Engineer: The target is an HD domain-containing phosphohydrolase from Bacillaceae, possibly just one domain of it: MQFGAYLGLDEREQRLLAYGALIHDIGKVEIPRSILTKKGKPTEDEWRIIQMHVIWGKEIINAYPSLQEFAPLVELHHERLDGRGYPYGLKGEQIPKLVRILTILDSFDAMTTERPYQRTKTVDEAFAELKRCAGTQFDPYYVDRFIAMMLETAVPRYVTS

The starting design is a 63-residue minibinder: SLRGFVEYLERTPDGLPDVLINAIRFEILVIEEERDKEVDPERRRVYERELRRLRRDLREVQQ

Modelled complex:
């Protein structure tokens, strides 16, 4: 929601982004628990099953007309700007704008949220990783805009009011 | 917010929050199983914090 407003997205786009962030992984309910909770690297076959969550998620969403507008966020949120993502290997602007924005938000959250078996990155470490992957995994324009917004937000509000 | 999303779904013609409820319940079950297997107290506390958040989210969706 905050980043969408910063970018000047209209209210519909802001809602899609905010609520899409909540349901984009809905298809993981179809992944066998033994695969989903496995410690360590998945096997090649397990990885194929894990990747299917974007297809299964799209199928779940498509059963509900009120959720159809979220389908691109569910189906495509693992696409990479360089075309090395899944399920289709879309490149650049073949990836919808809101999907390119969502992938940055999701990755930042994953890096900075406490996890049992992952070291939580500081905000600065997460920024560095986003910049390192700009142009390959992430859209460099939206990476720059996201970091700019976050740095503006770090200024204490009582200083600016 | 989660509550705002549920209200949005309820305003649409099919008004069905069941997809979100089922996703949150599934996540809770997965995290509970992971917590119960975990022997490191520090990692167990991380799971417990995540469960509290998910349970709050579920209550918001179900209202």
């Amino acid at each position: 929601m905050q980043f969408g407003a910063y970018l000047g997205l209209d209210e519909r786009e802001q809602r899609l982004l905010a609520y899409g962030a909540l349901i984009h992984d809905i298809g993981k309910v179809e992944i066998p628990r033994s695969i989903l909770t496995k410690k360590g690297k998945p096997t090649e076959d397990e990885w194929r099953i894990i990747q299917m969550h974007v297809i299964w998620g799209k199928e779940i969403i498509n059963a509900y007309p009120s959720l159809q507008e979220f389908a691109p966020l569910v189906e495509l949120h693992h696409e990479r700007l360089d075309g090395r993502g899944y399920p289709y290997g879309l490149k650049g602007e073949q990836i919808p704008k809101l999907v390119r924005i969502l992938t940055i938000l999701d990755s930042f959250d994953a890096m900075t949220t406490e996890r049992p078996y992952q070291r939580t990155k500081t905000v600065d470490e997460a920024f560095a990783e986003l910049k390192r992957c700009a142009g390959t995994q992430f859209d460099p324009y939206y990476v720059d805009r996201f970091i700019a917004m976050m740095l503006e937000t770090a200024v204490p509000r009582y200083v600016t009011s | 917010s989660l509550r705002g999303f549920v209200e949005y779904l309820e305003r649409t013609p099919d008004g069905l929050p069941d997809v979100l409820i089922n996703a949150i319940r599934f996540e809770i079950l997965v995290i509970e199983e992971e917590r119960d297997k975990e022997v490191d107290p520090e990692r167990r506390r991380v799971y417990e914090r995540e469960l509290r958040r998910l349970r709050r989210d579920l209550r918001e969706v179900q209202q």

How does it sit?

Analyst: All structures and binding outcomes here are computed, not measured. The binder's first helix lays F5 and Y8 against target L22 and Y19. Its second runs from V19 and L20, on a hydrophobic patch around target I23, I26 and L67, past F26 to E33 and E34, which form salt bridges with target R33 and K39. Its third meets the target loop from E114 to Y117.

Engineer: Is R43E an upgrade over the parent sequence for binding?

Analyst: No, it's a predicted downgrade. Binder R43 rests against target P116 and Y117 and hydrogen-bonds to the P116 backbone. Glutamate cannot donate that bond, which may matter here, but the variant has no reliable placement to inspect.

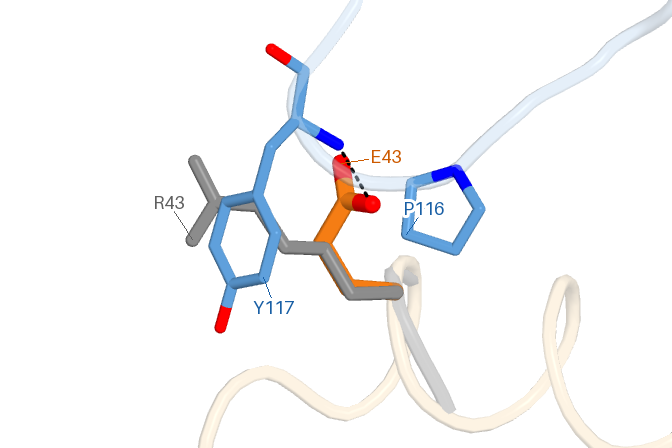
R43E beside target P116 and Y117, with the old side chain gray, the new one orange and target residues blue. The close-ups each come from a single predicted structure, whose polar contacts are dashed; the text follows the consensus of the predictions, so the two can differ.

Engineer: E34D: keep or toss?

Analyst: Toss; predicted binding worsens. Binder E34 hydrogen-bonds to target T37 and pairs with K39. Aspartate keeps the charge but may lack the reach, though its pose is too uncertain to tell.

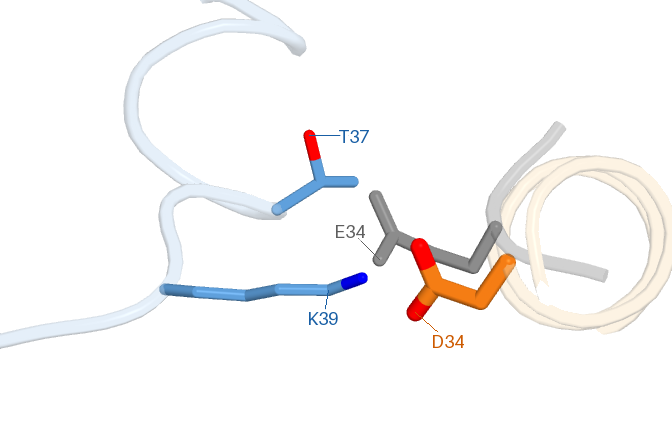
E34D with target T37 and K39.

Engineer: Is F5L+E34I an upgrade?

Analyst: No, a computed downgrade. The variant removes an aromatic ring from beside target L22 and the polar partner of target T37 and K39. It settles into no dependable pose, and either mutation could be responsible.

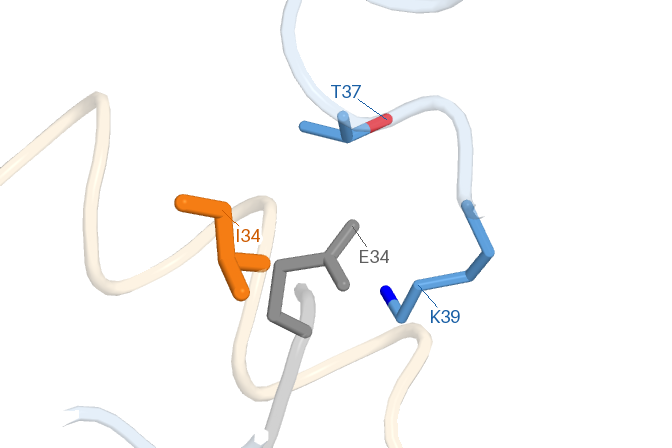
E34I near target T37 and K39, with the variant overlaid on the earlier design's pose.

Engineer: Does L29A improve on the parent sequence?

Analyst: Yes, it's a large predicted upgrade, and it becomes the new parent sequence. Leucine and alanine both just graze target R33, so the contacts don't explain the gain.

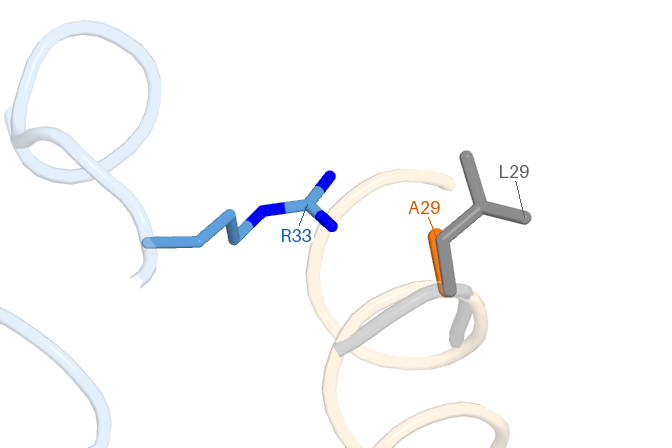
L29A next to target R33.

Engineer: Keep or toss D14N, binding-wise?

Analyst: Toss; modelled binding weakens. Binder D14, in a loop, hydrogen-bonds through its backbone to target S66, whereas asparagine only brushes that serine. The side chain may help position the loop for this bond.

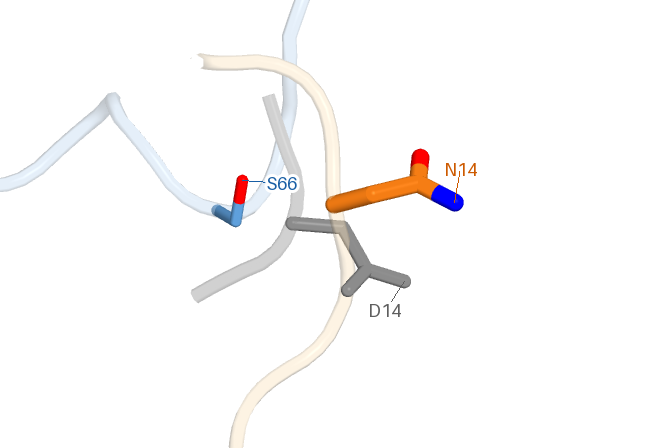
D14N with target S66.

Engineer: Is G15I an upgrade?

Analyst: No, a large predicted downgrade. Binder G15 lightly touches target Y64 and L67, and the isoleucine variant cannot be placed with confidence. A branched side chain may crowd the spot or restrict a turn that glycine makes easily.

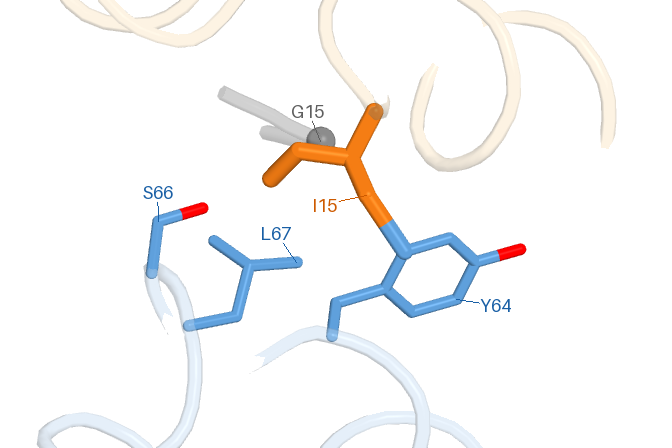
G15I among target Y64, S66 and L67.

Engineer: Does G15H+E38D beat the parent sequence?

Analyst: No, it's expected to bind worse. Binder H15 leans on target Y64, and D38 preserves the hydrogen bond to target Y117. Binder R43 trades its bond to the P116 backbone for one to Y117, and binder E34 loses its salt bridge to K39. Neither mutation can be singled out.

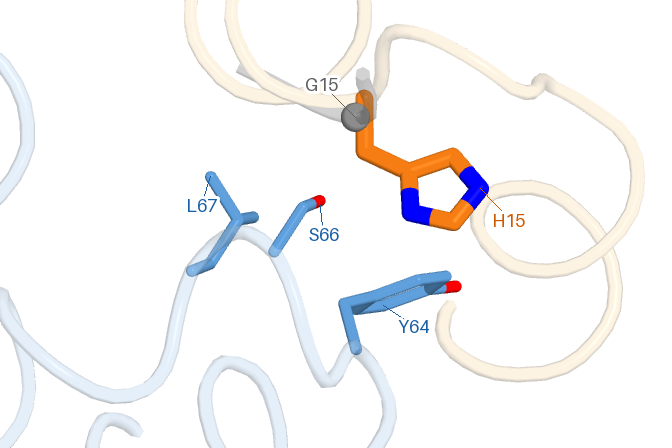
G15H with target Y64, S66 and L67.

Engineer: F26Y: keep or toss?

Analyst: Toss; computed binding worsens. Binder F26 lies against target K28, V29 and L36. Tyrosine retains those, adds R33 and hydrogen-bonds to the backbone of target K28 and I31. New bonds also appear at target Y19 and S66, so the extra contacts leave the decline unexplained.

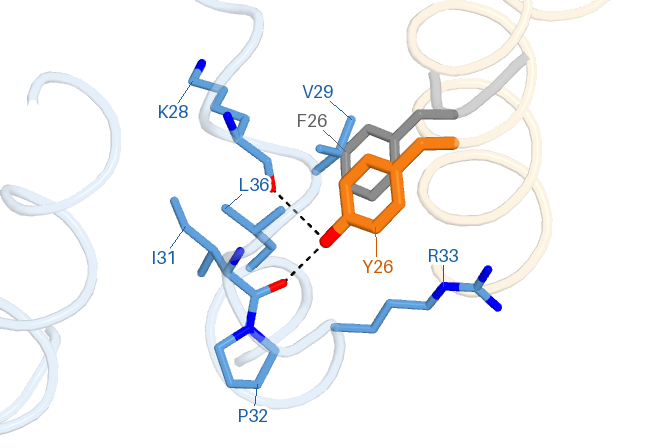
F26Y amid target K28, V29, I31, R33 and L36.

Engineer: Is D14H+R43F an upgrade?

Analyst: No, a steep predicted downgrade, with no trustworthy pose. It alters both the binder loop that bonds to target S66 and the arginine that bonds to target P116. Phenylalanine cannot supply that side-chain bond, but the two effects aren't separable.

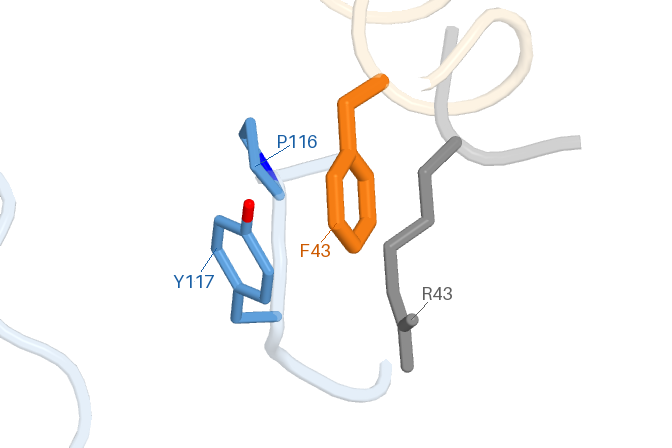
R43F beside target P116 and Y117.

Engineer: Is N22R better for binding than the parent sequence?

Analyst: Yes, a predicted upgrade, and it carries forward. Asparagine hardly reaches target I26 and V29. Arginine lays its long stem across both and forms a salt bridge with target E30, plausibly suiting a hydrophobic patch with an acidic rim. Binder D18 and K37 also engage target Y64 and T37 respectively, although the E34 bridge to target K39 goes.

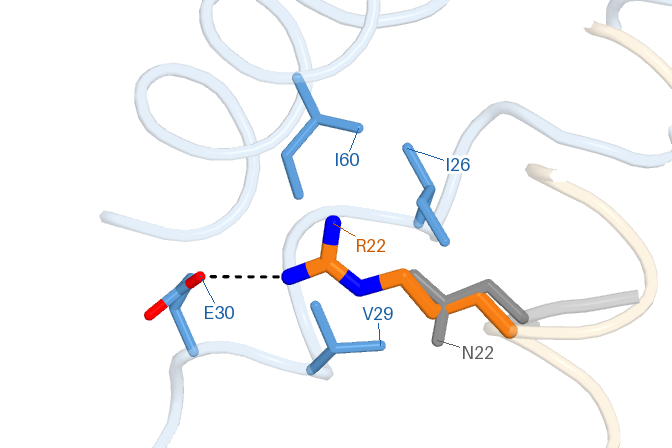
N22R with target I26, V29 and E30.

Engineer: Keep or toss V30W?

Analyst: Toss; predicted binding drops. Binder V30 sits against target R33, while tryptophan only skims R33, L36 and T37. Binder E34 and K37 also lose contacts with T37, suggesting that the bulky ring disturbs the local fit.

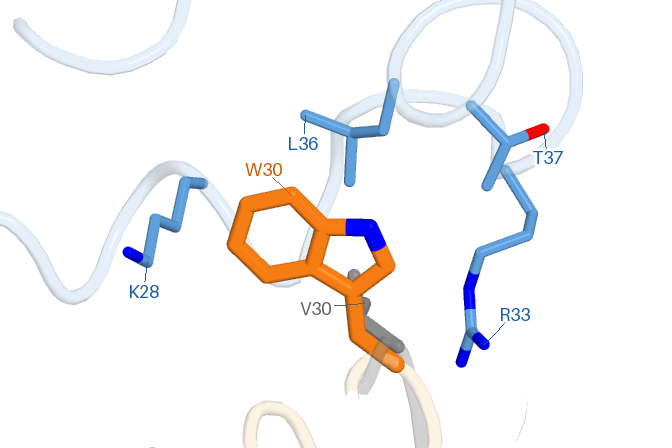
V30W near target R33, L36 and T37.

Engineer: Is R43E an upgrade on the current parent sequence?

Analyst: No, more of a sidegrade in the prediction. Glutamate gives up target P116 but touches Y117 and hydrogen-bonds to its backbone, and binder E38 also settles against that ring. Since this mutation hurt the starting design, its cost apparently depends on the rest of the binder.

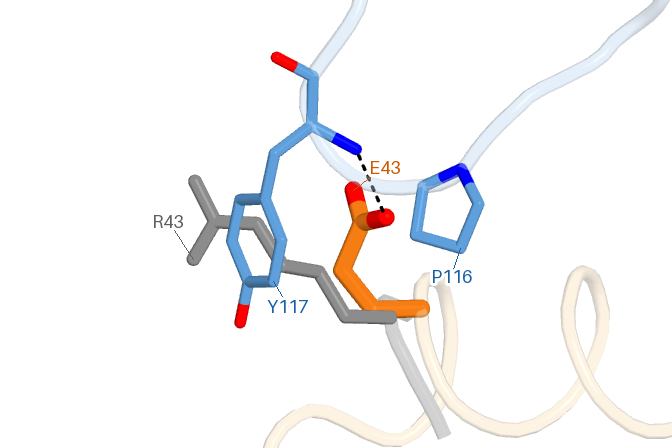
R43E with target P116 and Y117.

Engineer: Does R11M improve on the parent sequence?

Analyst: No, it's a predicted sideways move, so R11 stays. That binder loop arginine sits near the like-charged target R15. Methionine removes the charge and grazes target R15 and Y19, so any repulsion seems to cost little.

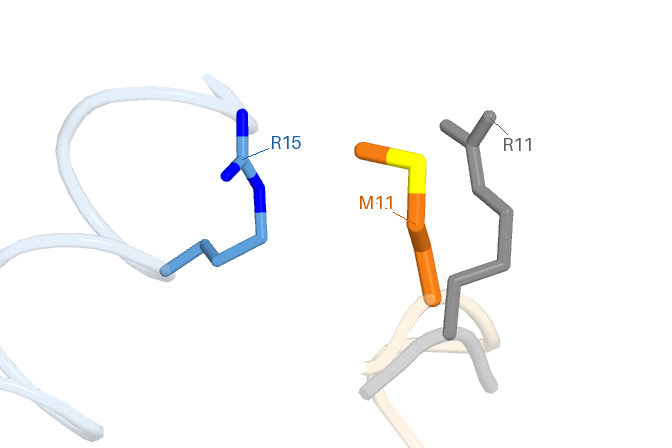
R11M next to target R15.

Engineer: Y8E: keep or toss?

Analyst: Either; modelled binding hardly changes, and Y8 remains. Although it began against target Y19, it has no consistent contact in this parent sequence, and glutamate finds none either.

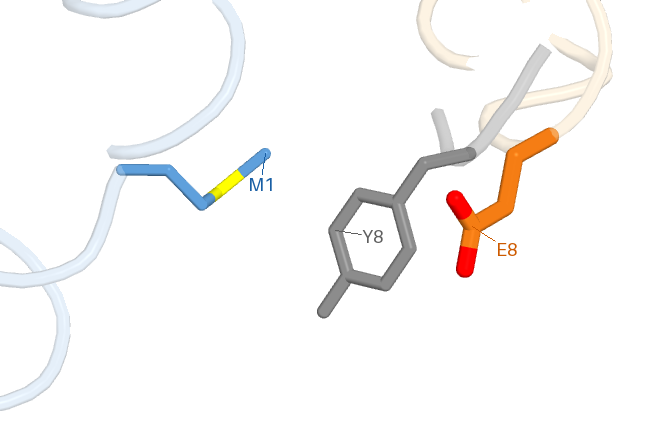
Y8E with target M1.

Engineer: Is A29L+V46A an upgrade?

Analyst: No, a computed sidegrade, and it isn't adopted. The restored leucine presses against target R33, as does binder F26. Shrinking V46 gives up target E114 and R115, leaving P116. The effects may cancel, or alanine at binder position 29 may matter less now.

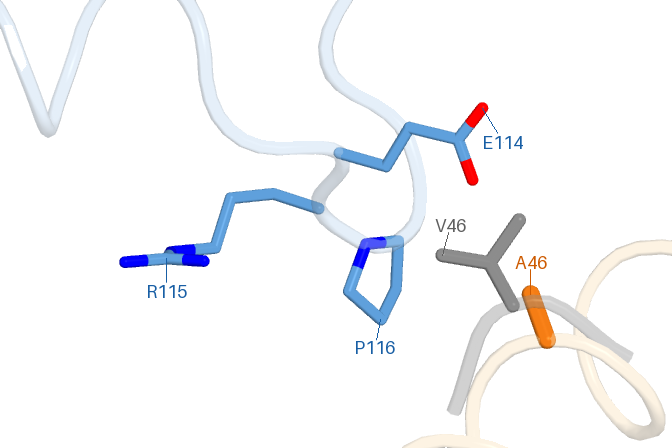
V46A beside target E114, R115 and P116.

Engineer: Does R43I+V46K beat the parent sequence?

Analyst: No, predicted binding is about level, so the parent sequence stands. Isoleucine keeps contact with target Y117 but loses P116 and its backbone bond. Lysine lies along target E114 and P116, losing R115 and forming no salt bridge. This target loop seems to accept varied partners.

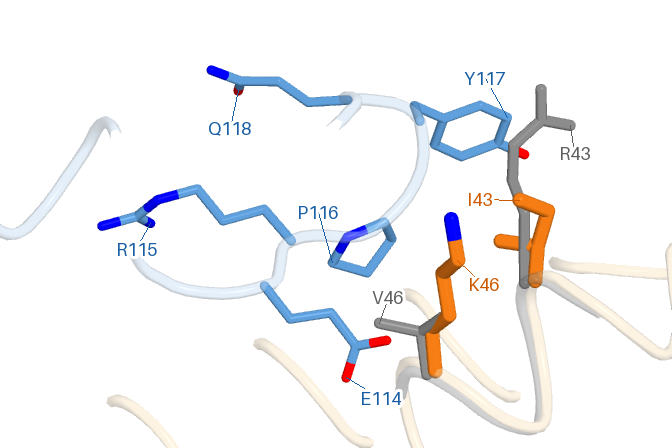
R43I+V46K along the target stretch from E114 to Q118.

Engineer: F26H+E50Q: keep or toss?

Analyst: Keep; predicted binding improves, giving a new parent sequence. Histidine retains only target V29 of phenylalanine's partners, and binder K37 loses its bond to target T37. Binder Q50 brushes target E114, R115 and P116, where glutamate had no lasting contact. Removing a negative charge near E114 might help, but neither mutation is tested alone.

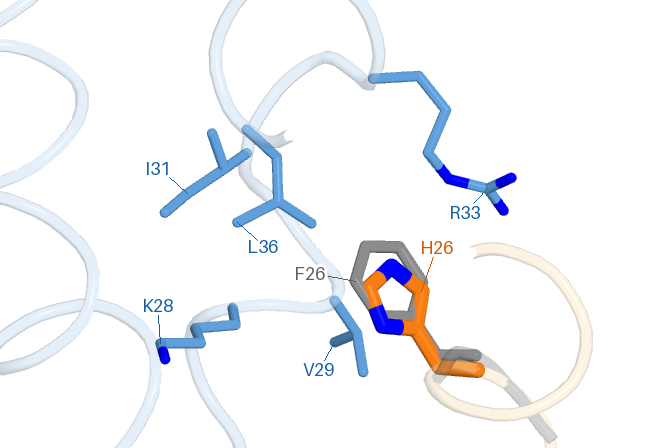
F26H among target K28, V29, I31, R33 and L36.

Engineer: Is R22N an upgrade?

Analyst: No, a predicted downgrade, so R22 stays. Asparagine loses target I26, V29 and E30, and the binder shifts. Binder G4 and F5 gain contacts, while P13, D14 and L16 lose theirs with target L67, S66 and Y19 respectively. This supports R22 acting as an anchor.

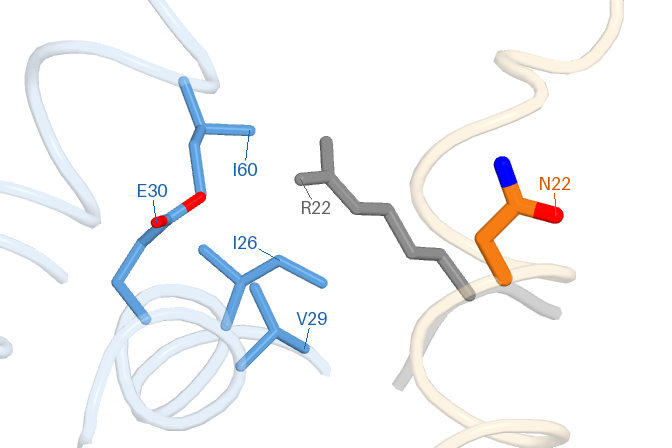
R22N with target I26, V29 and E30.

Engineer: Which design is best overall?

Analyst: The one carrying N22R+F26H+L29A+E50Q. It has a confidently modelled interface and is predicted to bind far better than the start: SLRGFVEYLERTPDGLPDVLIRAIRHEIAVIEEERDKEVDPERRRVYERQLRRLRRDLREVQQ

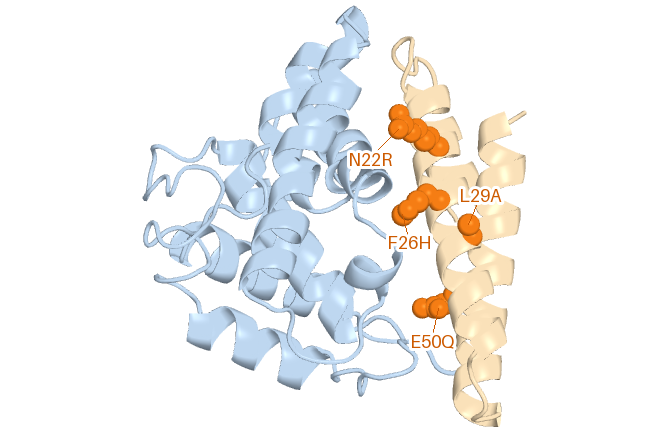
The final complex, with the target pale blue, the binder pale orange and side chains that differ from the start as orange spheres.

Engineer: What does this target want from a binder?

Analyst: The predictions favor hydrophobic cover for target Y19, L22, I23, I26, Y64 and L67, supplied by binder residues including F5, L9, P13, L16, V19 and L20. The best-supported choice is arginine at binder position 22, spanning target I26 and V29 to reach E30.

They also favor D14 and G15 in the binder loop by target S66, a compact V30, and glutamates at 33 and 34 facing target R33 and K39. Alanine at 29 helps early on, and H26 with Q50 helps as a pair. Binder positions 43 and 46 cover target P116 and Y117 and tolerate change once L29A and N22R are present, while 8 and 11 appear to matter little by then.

The predictions argue against bulk at binder positions 15 and 30, a shortened acid at 34, asparagine at 14 or 22, and tyrosine at 26, despite its extra hydrogen bonds.